Sequence changes in a nanobody designed against FliT

Target, the flagellar protein FliT from Cytobacillus: MTATTDLIVCTRELLLHLNQGLPEHEREAYIKKTDNLLDQRFILMRQVDFQSTEAQKMKDVLLKQDRAIKQLLDQHQQIIKDDIKRLKVQKVKSKQYANPYEAVGMSDGVFYDKRN

Starting binder, a 121-residue nanobody: EVQLVESGGGVVQPGGSLRLSCAASGFTFSDYTMSWVRQAPGKGPEWVSSIFIIQNAALYADSVKGRFTISRDNSKNTLYLQMNSLRPEDTALYYCARDSGGGDISDFDYSSQGTLVTVSS

A model of the two together, with the target as the first chain:
């Protein structure tokens, strides 16, 4: 009866999950759940008749939910990108200090010019 | 600065077709719901269609469903409205808008100046 209602409920669950925030640890399980909820939402999006009067009545909710998901996904992606950059810099700096000859010629952890 | 520049309006016979384009600049186009609005002479603005951000789905006013198709090309920062089976009552100033809310016209924070579509024999 209410493919539109099912979509709204599924999207609400996705938004609740995303609003918990990307954890610092055990991200793999969190991202897996995000992917599963997105797949579930994708299936429901194909079942909704967006030209129906029901979907038009719910226009405000549907469009607001869509934008909220986009904003949260972009925020999570940016956090992941920044963390990958940080890990690469940390790995390079750790290698420098484990090799005394590399540490002798540089100052302050800018040996690899990653911050410029 | 946000800019929306539309094109493709003109005069067409009943039953004809037109395709409107809306070129966007000054913002990340792919992050926003985009909408088409029309205003017939002597009438208030009427929401026509909105397109989702994440998936290629769209919502349509009853007056245009089955005849109009909204689409977007995020690589070209361009919004489109394909208008088929045009009727005299489709005569209006058509403009595109960036939606900052839930698709209501009061939620649009930027809009184009508009392009006139006249459907008459």
């Amino acid at each position: 009866m209410t493919a539109t209602t099912d979509l709204i409920v599924c999207t609400r669950e996705l938004l609740l999950h995303l609003n918990q925030g990307l954890p610092e640890h055990e991200r793999e399980a969190y991202i897996k759940k995000t992917d599963n909820l997105l797949d579930q939402r994708f299936i429901l999006m194909r079942q909704v008749d967006f030209q129906s009067t029901e979907a038009q009545k719910m226009k405000d909710v549907l469009l607001k939910q869509d934008r909220a998901i986009k904003q949260l996904l972009d925020q999570h992606q940016q956090i992941i990108k920044d963390d990958i950059k940080r890990l690469k810099v940390q790995k390079v700096k750790s290698k420098q200090y484990a090799n005394p000859y590399e540490a002798v010629g540089m100052s302050d952890g800018v040996f690899y010019d990653k911050r410029n | 600065e946000v800019q929306l520049v539309e094109s493709g309006g003109g005069v067409v016979q009943p039953g004809g077709s037109l395709r409107l384009s809306c070129a966007a600049s000054g913002f990340t186009f792919s992050d926003y719901t985009m909408s088409w609005v029309r205003q017939a002479p002597g009438k208030g603005p009427e929401w026509v269609s909105s397109i989702f951000i994440i998936q290629n789905a769209a919502l349509y006013a009853d007056s245009v469903k089955g005849r109009f198709t909204i689409s977007r090309d995020n690589s070209k920062n361009t919004l489109y409205l394909q208008m088929n089976s045009l009727r005299p009552e489709d005569t209006a100033l058509y403009y595109c808008a960036r939606d900052s809310g839930g698709g209501d016209i009061s939620d649009f924070d930027y809009s184009s100046q508009g392009t006139l579509v006249t459907v008459s024999s």

The site was largely helical, with a hydrophobic patch (target M45, F50, L62 and L63) beside a charged stretch (target D60, K64, D66, R67 and K70). All structures and outcomes described here were predicted computationally, and none was checked by experiment. Numbering is sequential along each chain and follows no antibody scheme. Each variant was made from, and compared with, the best design so far, called the parent.

(1) I54L changed a binder residue that lay against target D66, I69 and K70, its backbone hydrogen-bonded to D66. Carrying I54L, the binder probably bound more strongly, and it became the parent. Leucine touched the same residues, although this model lacked the hydrogen bond. The contacts did not explain the gain.

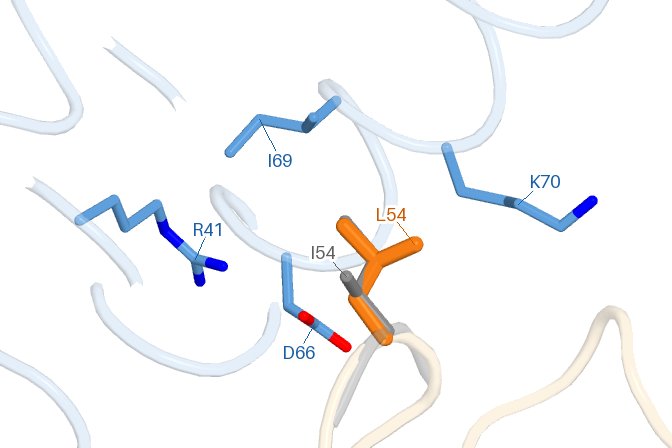
I54L beside target R41, D66, I69 and K70, with the old side chain gray, the new one orange and target residues blue. Dashes in these pictures mark polar contacts in a single prediction; a bond that most other predictions lack is treated as absent in the text.

(2) Q55I/G102S replaced binder Q55, which rested on target F42 and M45, and binder G102, which only grazed the site. This form was predicted to grip the target more tightly and became the parent. I55 met target M45, F50 and D66 and made a backbone hydrogen bond to D66, whereas S102 had no lasting contact. A better hydrophobic fit at 55 was the likelier cause, though neither change was tested alone.

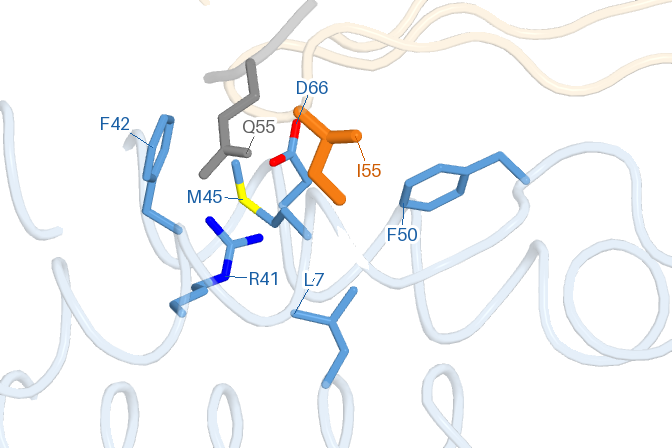
Q55I with target L7, R41, F42, M45, F50 and D66.

(3) F52N/A58S altered binder F52, seated among target F50, L62, L63 and D66, and binder A58, which brushed target F50 and Q51. The variant showed greatly reduced predicted binding. It could not be placed reliably on the target, perhaps because a small polar amide cannot cover a hydrophobic patch as a phenyl ring does.

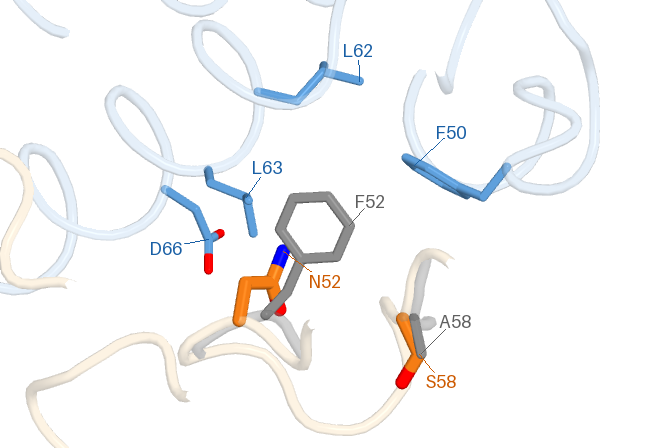
F52N/A58S laid onto the parent's pose, with target F50, L62, L63 and D66.

(4) S106N changed a binder serine with no persistent target contact. The variant lost much of its predicted affinity. N106 just reached target D60, and binder I105 settled against that same residue. These small differences did not account for the loss.

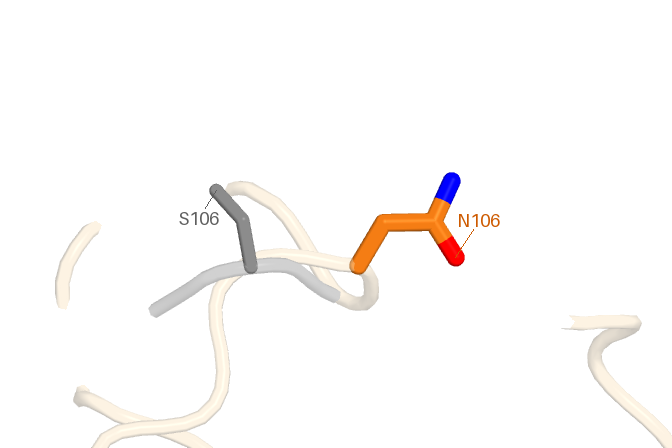
S106N, with the parent laid onto the new pose and no target residue near enough to draw.

(5) T33I/L54I/I55T changed the binder residues touching, respectively, target L63; D66, I69 and K70; and M45, F50 and D66. The modelled interface was plausibly far less stable. Positions 33 and 54 kept their partners, but T55 lay on target F42 and M45, giving up F50 and D66. That shift and the reversal of I54L may both have contributed.

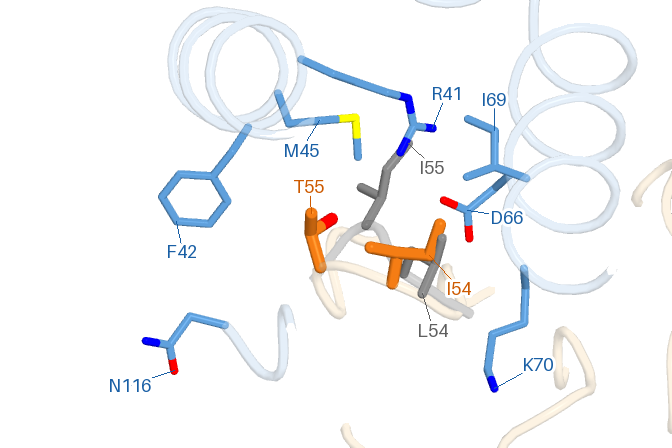
L54I/I55T with target R41, F42, M45, D66, I69, K70 and N116.

(6) S50A/D99E replaced binder S50, which lay against target L63, and binder D99, which skimmed target L63 and R67. The predicted effect was much weaker binding. A50 still met L63 and E99 still skimmed R67, while a hydrogen bond to target Q56 passed from binder K65 to the backbone of binder Y60. The contacts offered no clear cause.

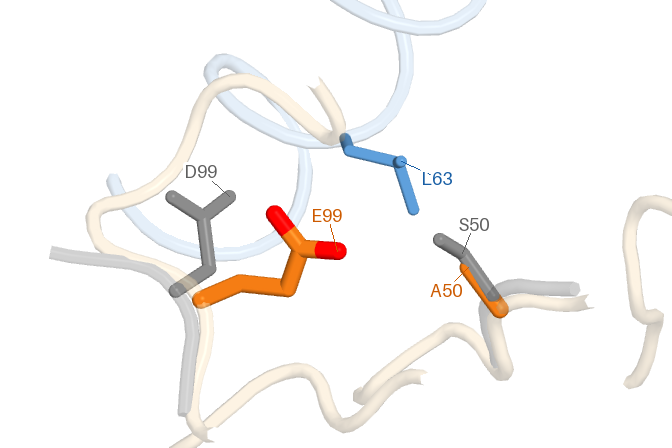
S50A/D99E with target L63.

(7) F52N alone removed the binder ring that contacted target F50, L62, L63 and D66. Carrying it, the binder was expected to bind far more weakly, and no dependable pose emerged. This change was therefore enough to produce a loss like that of variant 3, suggesting that the ring anchored the interface.

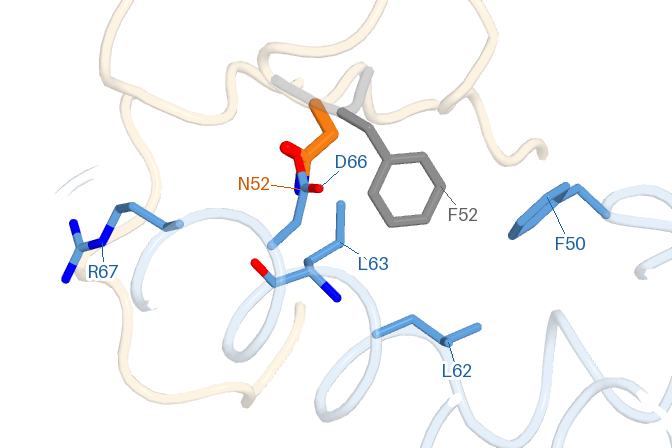
F52N laid onto the parent's pose, with target F50, L62, L63, D66 and R67.

(8) I53L changed a binder residue that lay along target R67 and K70, its backbone hydrogen-bonded to target D66. This form was predicted to grip about as tightly, and the parent was retained. Leucine preserved these contacts, so either isomer apparently suited the long aliphatic stems of arginine and lysine.

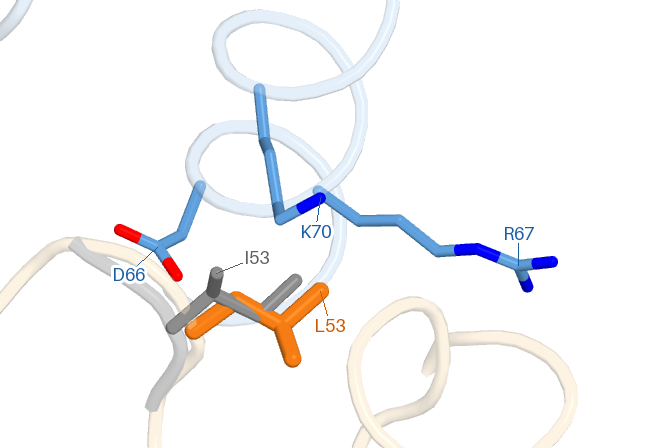
I53L with target D66, R67 and K70.

(9) D31T/I51V/I53L combined that change with others at binder D31, salt-bridged to target K70 but close to target D74, and binder I51, which scarcely met target L63. The variant showed sharply reduced predicted binding. The pose shifted, bringing binder T31 and L53 onto target F111 and taking binder L54 off target I69 and K70. Since I53L alone was tolerated, the missing salt bridge was a plausible cause, although I51V could not be excluded.

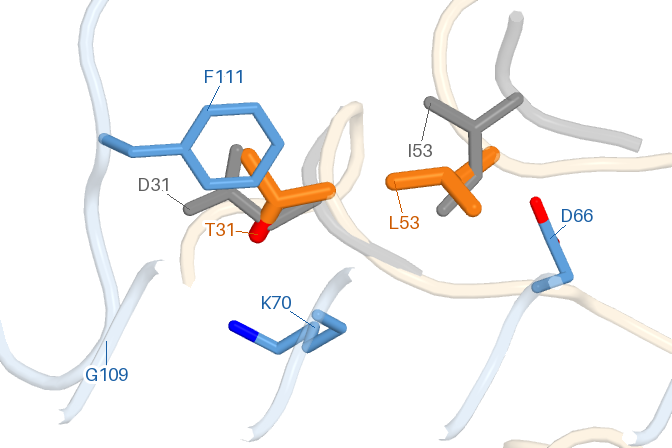
D31T/I53L with target D66, K70, G109 and F111, the parent laid onto the new pose.

(10) I55F enlarged the binder side chain touching target M45, F50 and D66. The variant lost predicted affinity. F55 lay on target R41, F42 and M45, without the F50 contact or the backbone bond to D66. Glutamine and threonine had sat similarly, suggesting that isoleucine's shape mattered as well as its hydrophobicity.

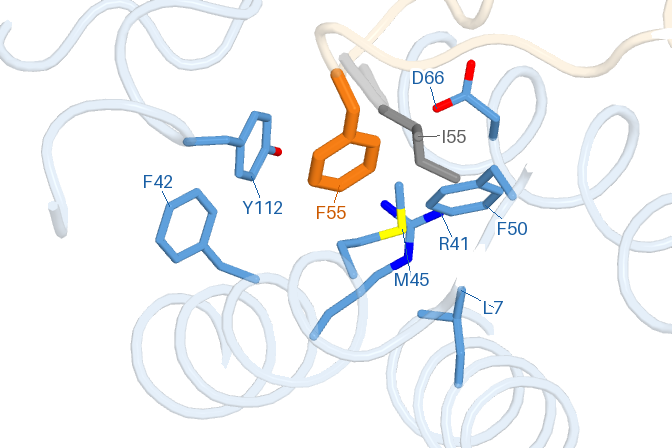
I55F with target L7, R41, F42, M45, F50, D66 and Y112.

(11) Y32W/F52H/I55K altered binder Y32, which leaned on target R67, and binder F52 and I55, both on the hydrophobic patch. The interface was predicted to be far less stable, and the binder's placement was uncertain. A polar ring and a charge probably suited the patch poorly, but the three effects could not be separated.

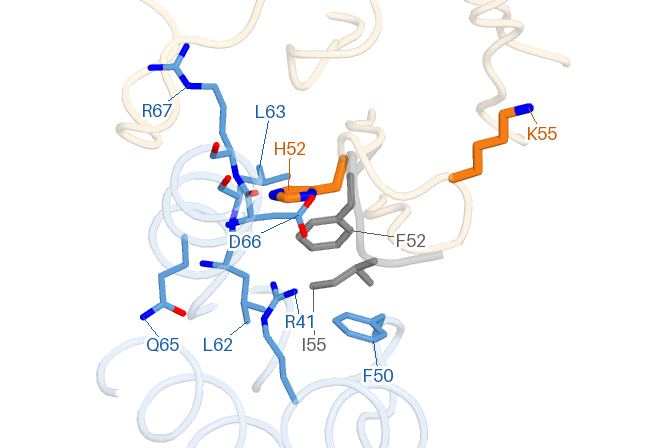
F52H/I55K laid onto the parent's pose, with target R41, F50, L62, L63, Q65, D66 and R67.

(12) L54G removed the binder side chain lying against target D66, I69 and K70. The likely effect, as modelled, was weaker binding. The backbone hydrogen bond to D66, present in this parent, survived, but the packing vanished and binder I55 no longer rested on D66. Lost surface contact and glycine's flexibility could both have mattered.

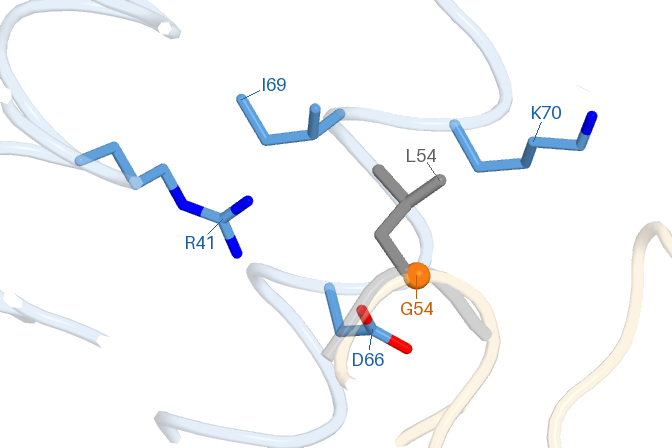
L54G with target R41, D66, I69 and K70.

(13) L54I/I55F/S100D changed two binder residues bonded to target D66, together with binder S100, which had a backbone hydrogen bond to target R67. Carrying these changes, the binder was predicted to bind far more weakly. No reliable pose was found. The first two changes were each unfavorable in earlier comparisons, so the role of S100D remained unknown.

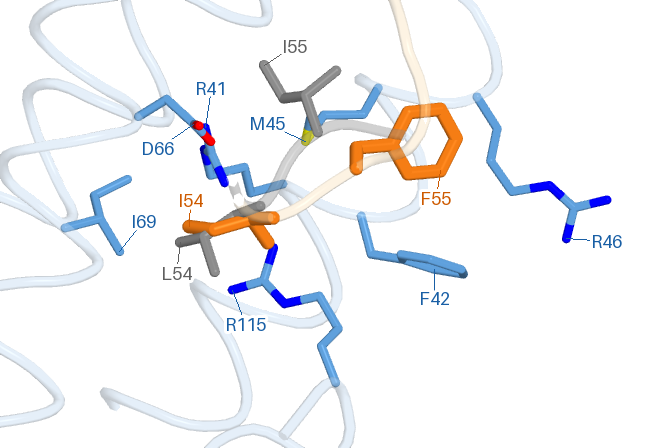
L54I/I55F with target R41, F42, M45, R46, D66, I69 and R115.

(14) S50N/S100T/G103E replaced binder residues that, respectively, touched target L63, hydrogen-bonded to target R67 and grazed target D60. This form was predicted to grip less tightly. N50 stayed on L63, but binder L59 left it, and T100 lost the R67 bond. E103 formed a salt bridge with target K64 while pressing against the like-charged D60. The new bridge apparently did not offset the combined costs.

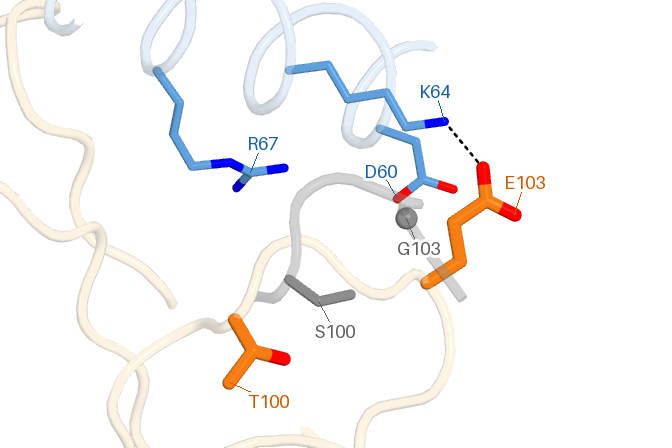
S100T/G103E with target D60, K64 and R67.

(15) I53H put an imidazole where the binder lay along target R67 and K70 and bonded to target D66. The variant showed reduced predicted binding. H53 held no stable contact, the pose moved, and binder D31 lost its salt bridge to K70. Given that leucine was tolerated, this position seemed to prefer an aliphatic side chain.

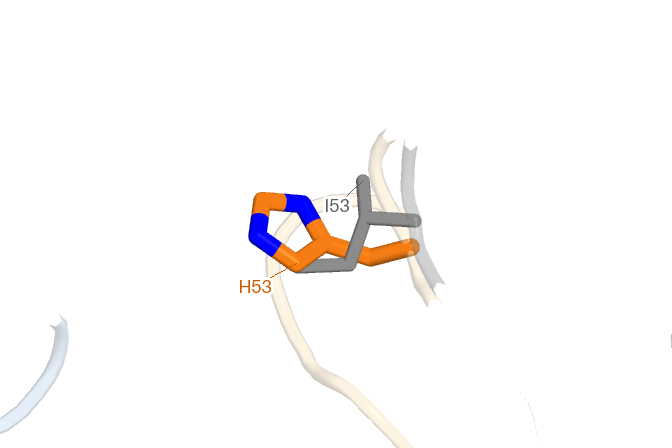
I53H, with the parent laid onto the new pose and no target residue near enough to draw.

(16) L54F introduced a ring at the binder position touching target D66, I69 and K70. The variant lost computed affinity. F54 kept the backbone bond and reached target L73, but neither it nor binder I55 still packed against D66. Close fit around D66 may have mattered more than extra reach.

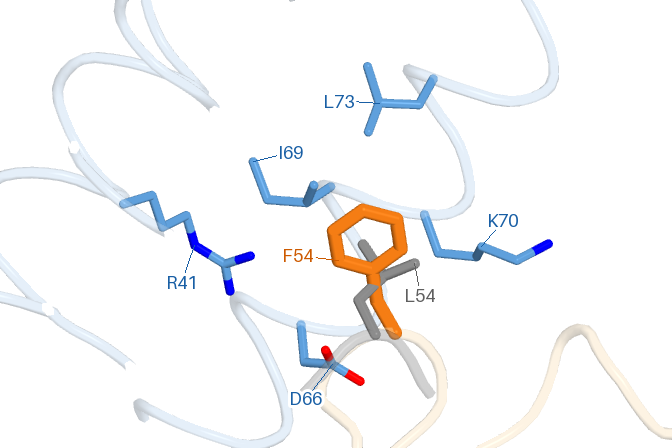
L54F with target R41, D66, I69, K70 and L73.

(17) D31R/A57F reversed the charge of binder D31, paired with target K70, and enlarged binder A57, which sat on target F50. The modelled interface was plausibly much less stable, with no trustworthy pose. Repulsion from K70, crowding at F50, or both could have been responsible.

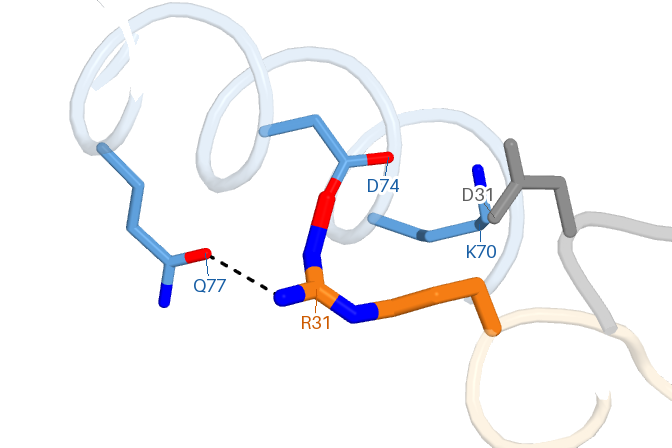
D31R with target K70, D74 and Q77.

(18) T33I/G101Q/G103D altered binder T33, on target L63, and two binder glycines: G101, which brushed target K64 and R67, and G103, which brushed target D60. The predicted effect was stronger binding, and the variant became the parent. I33 stayed on L63, Q101 lay against R67, and D103 made a backbone hydrogen bond to K64. Target R67 also gained a salt bridge from binder D99 and a backbone hydrogen bond from binder S102. Closer engagement of this loop with the basic residues may explain the gain, though no change was isolated.

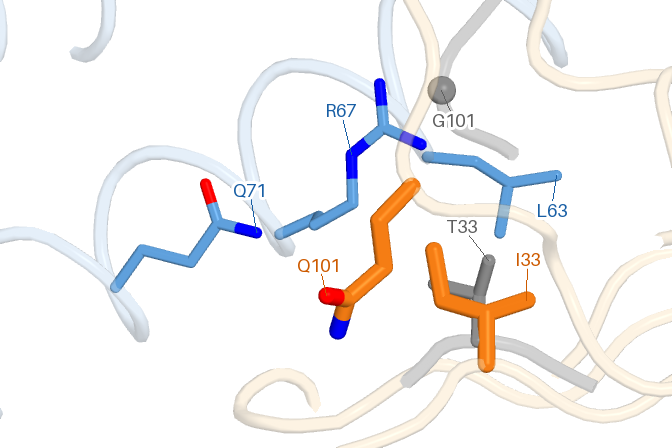
T33I/G101Q with target L63, R67 and Q71.

(19) S30Q lengthened a binder residue in marginal contact with target K70. Carrying it, the binder was predicted to bind much like the parent, which was retained. Q30 made no consistent contact, as might be expected at the rim of the site.

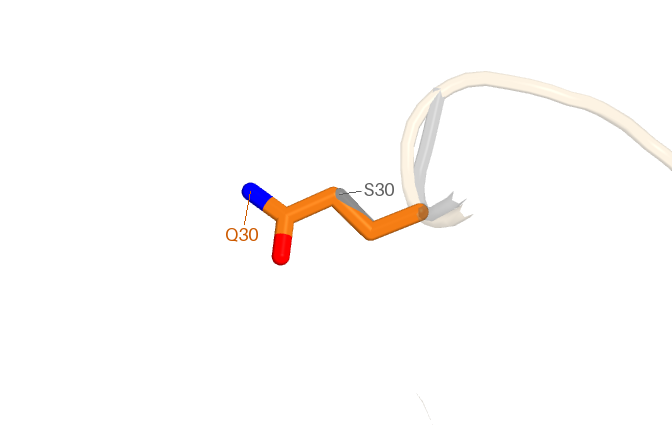
S30Q, with no target residue near enough to draw.

The best design was variant 18, which carried T33I/I54L/Q55I/G101Q/G102S/G103D. Its interface was modelled with confidence, and its predicted binding was far better than that of the starting nanobody.

Final sequence: EVQLVESGGGVVQPGGSLRLSCAASGFTFSDYIMSWVRQAPGKGPEWVSSIFILINAALYADSVKGRFTISRDNSKNTLYLQMNSLRPEDTALYYCARDSQSDDISDFDYSSQGTLVTVSS

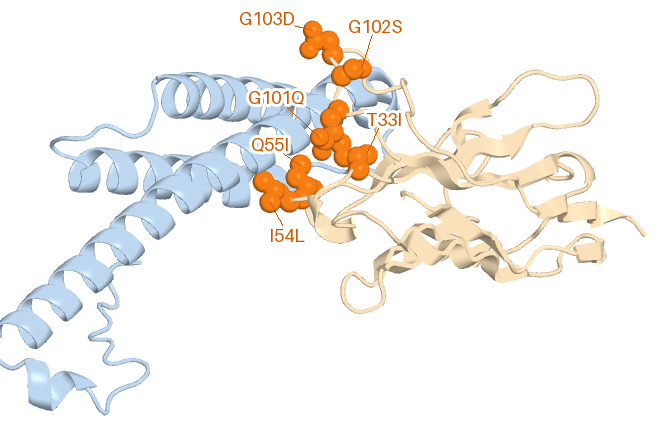
The final complex, with the target pale blue, the binder pale orange and side chains that differ from the start as orange spheres.

Overall, the predictions favored a hydrophobic core at binder positions 52 to 55. It comprised phenylalanine at 52 on target F50, L62 and L63; isoleucine or leucine at 53 along target R67 and K70; leucine at 54 against target I69; and isoleucine at 55 on target M45 and F50. The backbone of binder residues 53 to 55 hydrogen-bonded to target D66. Around this core, the favored design paired an acidic residue at 31 with target K70, covered target L63 with binder I33, S50 and L59, and engaged target K64 and R67 through a polar, acidic loop at binder 99 to 103. The predictions argued against asparagine at 52, histidine at 53, glycine or isoleucine at 54, and phenylalanine at 54 or 55. Less certainly, because they were tested only in combinations, polar residues at 55 and replacements of binder D31 or S50 were also disfavored.